The target was a ClbS/DfsB family four-helix bundle protein from Chloroflexota.

Target sequence: MSKIHTLNEINSSWNNLLNTINSFPSKHEKTPGAVGTWSFLEAVVHIFAWDNELLINLKDYHNKNQMPKWKDYSNDEIIELNQNQVDEYTNYSFEDLYKRLIDNHSNLVKYLEDFPEDLFVSDPFTSIMIKDETYLHYQEHDQNIKNFSITLNQ

Starting minibinder sequence: SEETEKTAQESFNMILSHVHMSSVPLSVEQEKQNVLGKMRALKEDFPDPLAAYDDDALKKAASALVDASQ

In silico complex, binder last:
């Protein structure tokens, strides 16, 4: 898949996710169950934390020949990493989290727009890391949050 | 060819390394679906090295990789 097609998928999936996030009922923002045991607010943190993680990992991989530290993590270590990221923002308002969500994604997209086409499409590790942590990730959590909203209205 | 099969296997091994990056704890069956999704994305971009892997072969490969990681 070309760089331009991938960037279009990222933009489309992100806009869908933002619509879902902006439609979510504020009275339920801390109710567990949006993504696994996480609340809606915790899911928002998880999303912007991984946009930032992807940006750092791409820079380290391509500029410093460094693989992400989590590459060799066990499942339990990944679960702990995700939970630590979420726990860092426990007392933040939705307004503050939403600003981080927008800012982290903007920074990631700016970097990807300048990212070399040949590395984007010819390196399997780069290809999977970008797709898995962007539009596939946004689509997964868009679906999780939508399903949770439906459960809350029943 | 042997070279093509080695490249496809290395690509699947990279996918398995990323399986541990799941956002939340997944059941074995949820993990198999997650890995399968990644393999389908990889096949979309690298169809020639993975030409021998139709969707049924990808399902079996994803299942085998997750089972081996347990």

Every structure and outcome here was predicted by computation, and no binding was measured.

The first step put arginine in place of the binder's His20, a first-helix residue hydrogen-bonded to target Asn75. Against the starting design, predicted binding was stronger, and this became the working design. Arg20 lay against target Ile78, and the binder shifted, bringing its Glu10 onto target Phe125 and its Met14 onto target Ile128 and Met129. The gain may have owed more to this reseating than to arginine's own contact.

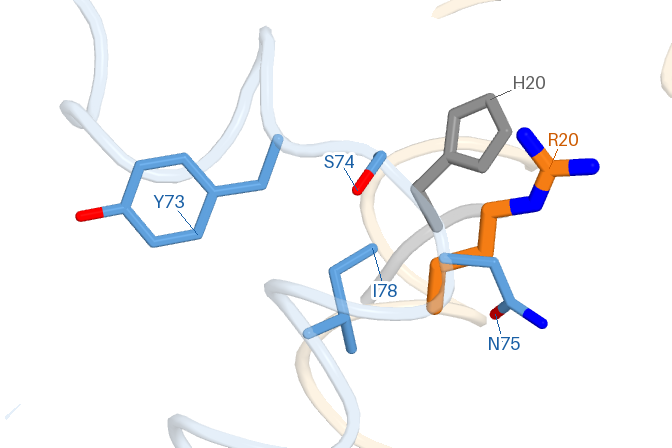
Arginine (orange) in place of binder His20 (gray), with target Tyr73, Ser74, Asn75 and Ile78 in blue. These views use one predicted model apiece and draw its polar contacts as dashes; the description keeps to bonds found in a majority of the models.

Next came glutamate in place of Lys60, which sat on the binder's third helix without lasting target contact. The predicted result was rough parity with the working design, so lysine stayed. Glutamate also lay clear of the target, probably explaining why reversing the charge mattered little.

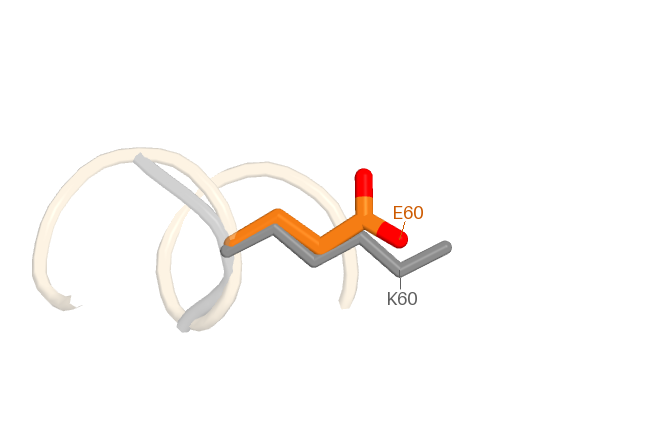
Glutamate in place of Lys60, with the old binder superposed on the new pose and no target residue near enough to draw.

Tyrosine was then tried in place of binder His18, which nestled among target Trp70, Met129, Asp132 and Glu133 and hydrogen-bonded to Glu133. Relative to the working design, this sharply lowered predicted affinity and was dropped. The variant could not be placed reliably on the target, perhaps because the longer ring overfilled the site.

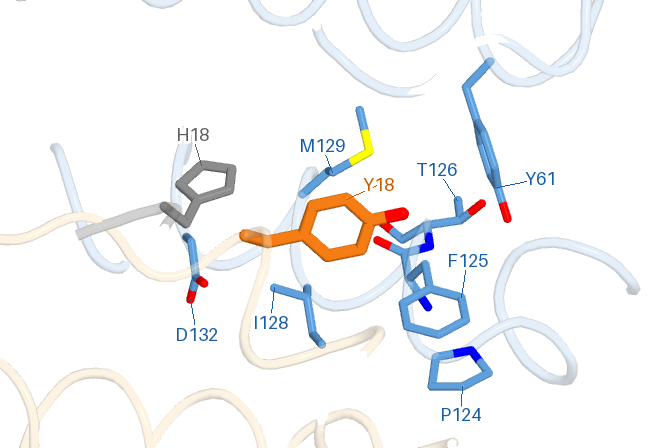
Tyrosine in place of His18, superposed on the earlier pose, with target residues including Phe125, Ile128, Met129 and Asp132.

Proline went in place of the binder's Arg20, which rested on target Ile78. This variant was predicted to bind far worse than the working design, and arginine remained. No dependable bound arrangement emerged. Proline lacks the backbone amide hydrogen that helices rely on, so it plausibly distorted the end of the first helix.

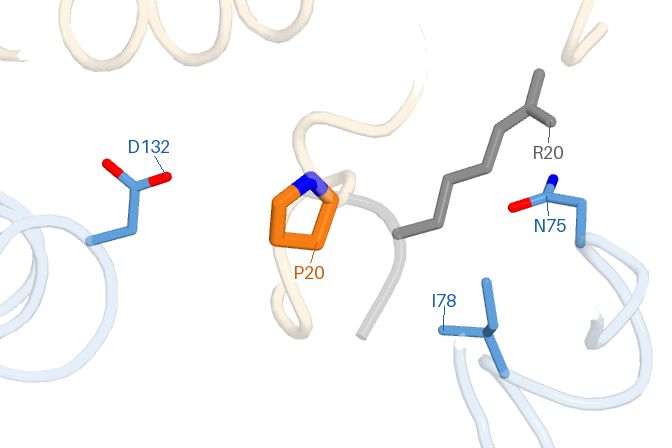
Proline in place of Arg20, superposed on the earlier pose, with target Asn75, Ile78 and Asp132.

On the binder's second helix, valine went in place of Asn34, which had no persistent target contact. Modelled binding was stronger than the working design's, and Val34 was carried forward. Valine made no lasting contact either, although the backbone of binder Ser22 gained a hydrogen bond to target His141. The effect was presumably indirect, perhaps through the binder's own packing.

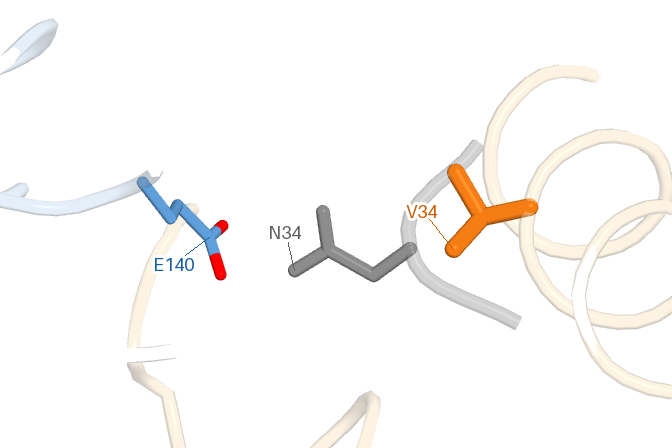
Valine in place of Asn34, with target Glu140.

The next replacement was glutamine in place of binder Met21, whose side chain lay against target Trp50 and Ile78 while its backbone hydrogen-bonded to Asn82. The prediction was a large loss relative to the working design, so methionine stayed. Glutamine reached the same two side chains, but the Asn82 bond disappeared, as did the bond from binder Ser22 to target His141. New contacts from binder Thr7 and Glu10 did not compensate. A polar amide probably suited this greasy patch poorly.

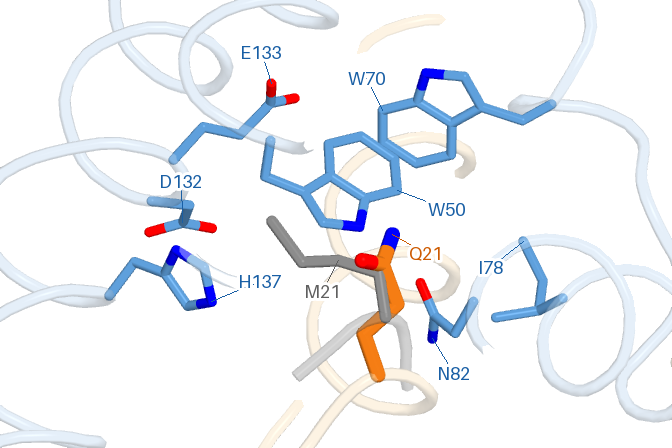
Glutamine in place of Met21, with target residues including Trp50, Trp70, Ile78 and Asn82.

Glutamine was also tried in place of binder Asp45, which touched target Met1 and formed a salt bridge with Lys131. Computed affinity stayed near that of the working design, which kept aspartate. Gln45 hydrogen-bonded to target Ser127 and Lys131, apparently a fair exchange for the charge pair.

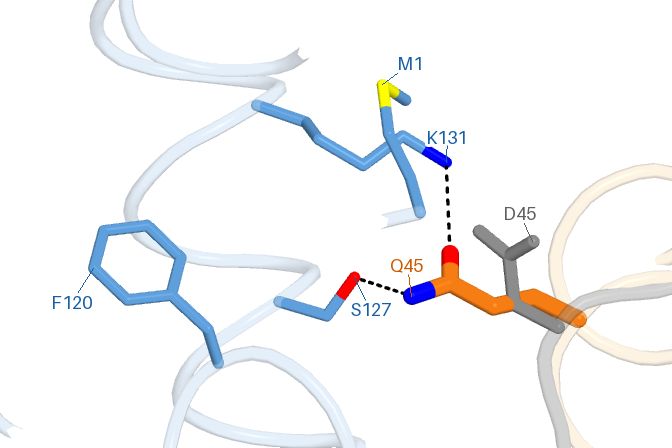
Glutamine in place of Asp45, with target Met1, Phe120, Ser127 and Lys131.

In the adjoining binder loop, methionine went in place of Phe46, whose ring covered target Val121, Ser122, Asp123, Pro124 and Ser127. The variant was predicted to bind much worse than the working design and was set aside. Methionine kept target Pro124 and Ser127 and reached Ile128, but left Val121 through Asp123 uncovered. A flexible chain seemed a poor substitute for a broad, flat ring.

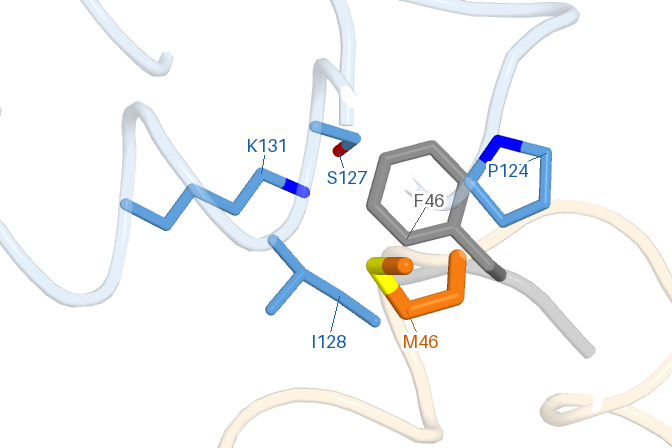
Methionine in place of Phe46, with the old binder superposed on the new pose, beside target Pro124, Ser127, Ile128 and Lys131.

Asparagine then went in place of binder Asp45, the partner of target Met1 and Lys131. Against the working design, predicted binding was weaker, and aspartate stayed. Asn45 only grazed those two residues. Holding the lysine seemed to take either aspartate's charge or glutamine's extra reach, and asparagine had neither.

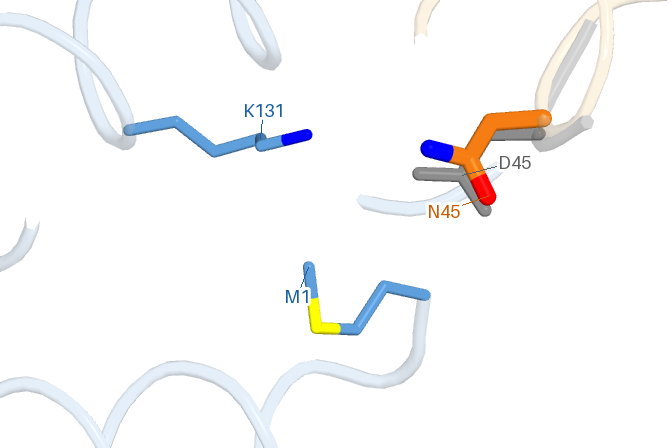
Asparagine in place of Asp45, with target Met1 and Lys131.

Another step put phenylalanine in place of binder His18, still bonded to target Glu133 and lying against Trp70, Met129 and Asp132. The computed result was a large loss relative to the working design, which retained histidine. Phenylalanine touched target Pro68, Trp70, Met129 and Glu133 but could not hydrogen-bond, and binder Ser17 came away from target Trp70. Together with the tyrosine result, this suggested a need for a compact, polar ring.

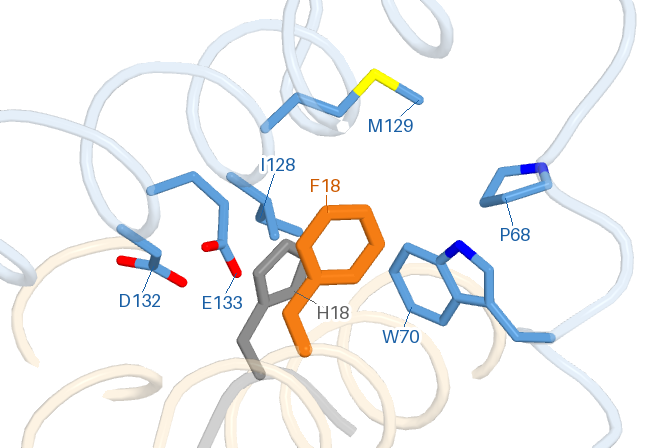
Phenylalanine in place of His18, with target Pro68, Trp70, Ile128, Met129, Asp132 and Glu133.

Glycine went in place of Ser23, a binder loop residue that touched target Trp38 and hydrogen-bonded to Asn82. This raised predicted affinity above the working design's and was adopted. Glycine merely brushed target Val35, Gly36, Trp38 and Asn82, so the contacts did not explain the gain.

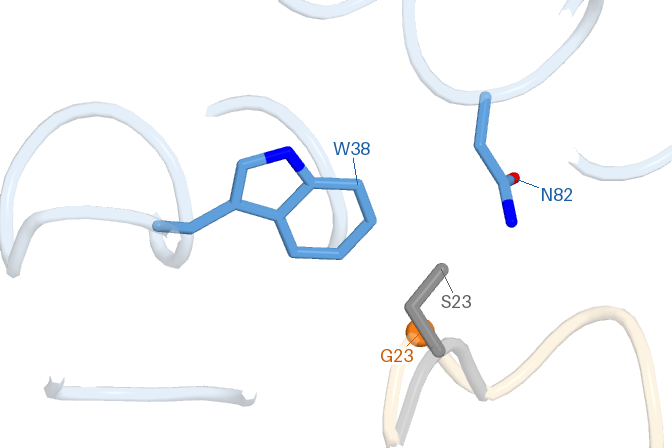
Glycine in place of Ser23, with target Trp38 and Asn82.

Early in the binder's first helix, leucine was tried in place of Thr7, which touched target Phe125. The variant was expected to bind about as well as the working design, and threonine stayed. Leucine met target Pro124 instead. Binder Glu10 and Met14 picked up contacts while Ser22 lost a backbone hydrogen bond to target His46, changes that may have cancelled.

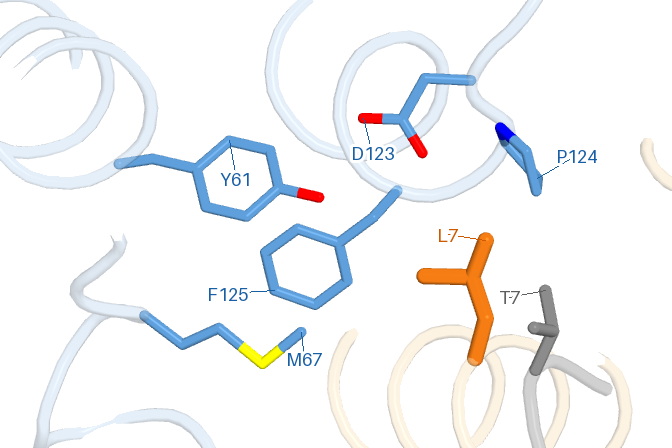
Leucine in place of Thr7, with target Tyr61, Met67, Asp123, Pro124 and Phe125.

Isoleucine followed in place of binder Phe46, which still spanned target Val121 through Pro124 and Ser127. Modelled binding was weaker than the working design's, so phenylalanine remained. Isoleucine held that stretch but lost Ser127. The penalty was milder than methionine's, consistent with preserving more of the ring's footprint.

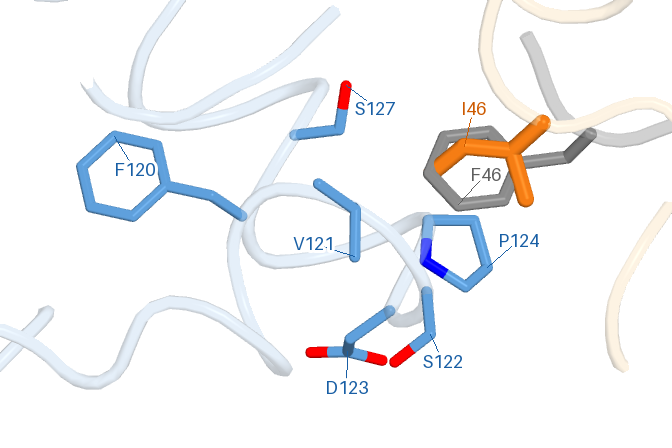
Isoleucine in place of Phe46, with target Phe120 through Pro124 and Ser127.

Histidine was then put back in place of binder Arg20, which by now touched target Asn75 and Ile78. The prediction was near parity with the working design, which kept arginine. Histidine touched both residues too, although binder Ser17 lost a hydrogen bond to the backbone of target Lys71. Arginine's earlier advantage apparently depended on the surrounding sequence and pose.

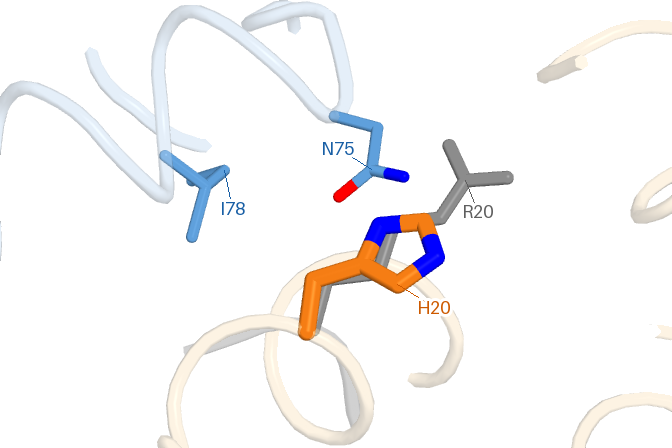
Histidine in place of Arg20, with target Asn75 and Ile78.

Tryptophan went in place of binder Met14, which lay against target Met67, Phe125, Ile128 and Met129. With the working design as baseline, computed affinity rose, and the replacement was kept. Trp14 retained all but Met67, added target Pro68, Trp70 and Lys71, and hydrogen-bonded to the backbone of Phe125. Binder Glu10, Ser17 and Arg20 each gave up a contact, but the broad indole, bridging a target loop and helix, probably more than repaid them.

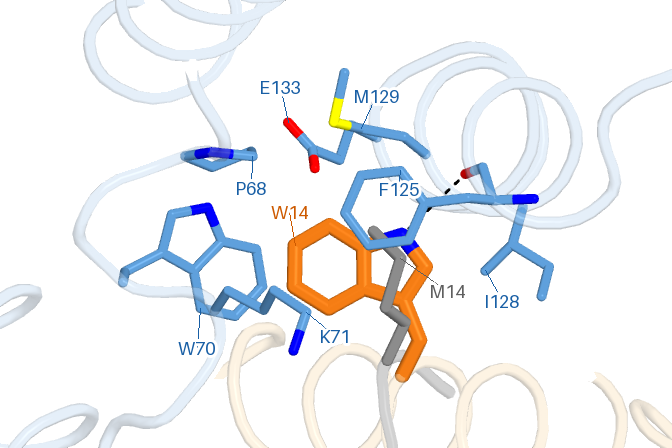
Tryptophan in place of Met14, with target residues including Pro68, Trp70, Lys71, Phe125, Ile128 and Met129.

With Trp14 present, tyrosine was again tried in place of binder His18, which touched target Trp70, Ile128, Met129 and Asp132 and bonded to Glu133. The variant was predicted to bind far worse than the working design and was dropped. Tyrosine reproduced all those contacts, including the hydrogen bond, but binder Trp14 lost its bond to target Phe125. The bulkier ring may have crowded this neighbor one helical turn away.

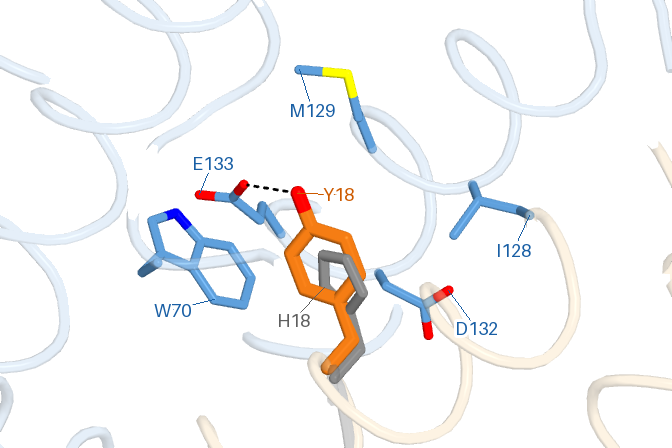
Tyrosine in place of His18, with target Trp70, Ile128, Met129, Asp132 and Glu133.

Histidine went in place of binder Gly23, which only skimmed target Val35, Gly36, Trp38 and Asn82. Predicted binding was about equivalent to the working design's, and glycine stayed. Histidine settled against target Val35 and Trp38, while binder Ser22 traded its backbone bond to target His46 for a hydrogen bond to Glu140. Small size therefore seemed unnecessary here.

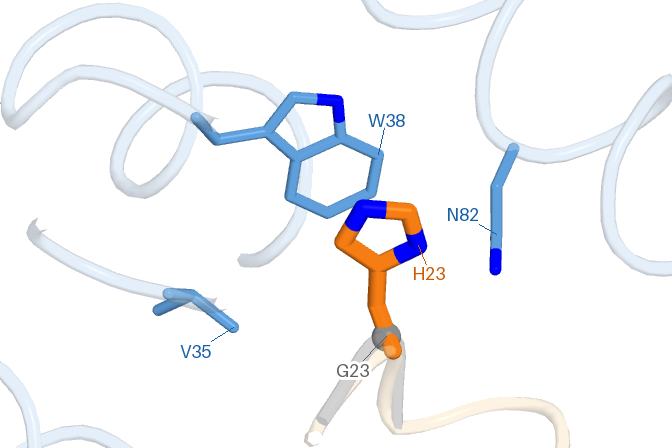
Histidine in place of Gly23, with target Val35, Trp38 and Asn82.

The best design overall carried Trp14, Arg20, Gly23 and Val34. Its interface was confidently modelled, and it was predicted to bind far better than the start.

Final sequence: SEETEKTAQESFNWILSHVRMSGVPLSVEQEKQVVLGKMRALKEDFPDPLAAYDDDALKKAASALVDASQ

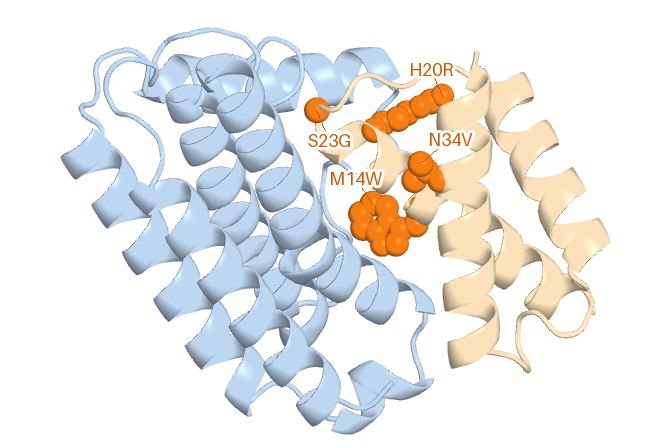
The whole final complex, with the target pale blue, the binder pale orange and the side chains that differ from the start as orange spheres.

The predictions favored an interface carried by four binder side chains. Position 14 did best with tryptophan, spanning target Trp70 and Phe125. Position 18 needed compact, polar histidine beside target Glu133. Position 21 preferred hydrophobic methionine against target Trp50 and Trp70, and position 46 a flat phenylalanine over target Val121 through Pro124 and Ser127. Alongside these, binder position 45 needed the charge or reach to engage target Lys131. Binder Ile15 and Leu42 against target Ile128, and the salt bridge from binder Lys38 to target Asp132, were also present but never varied.

Elsewhere in the binder, the predictions favored valine at 34, glycine or histidine over serine at 23, and arginine at 20, where histidine did about as well in the later design. They argued against larger rings at 18, proline at 20, glutamine at 21, asparagine at 45, and methionine or isoleucine at 46.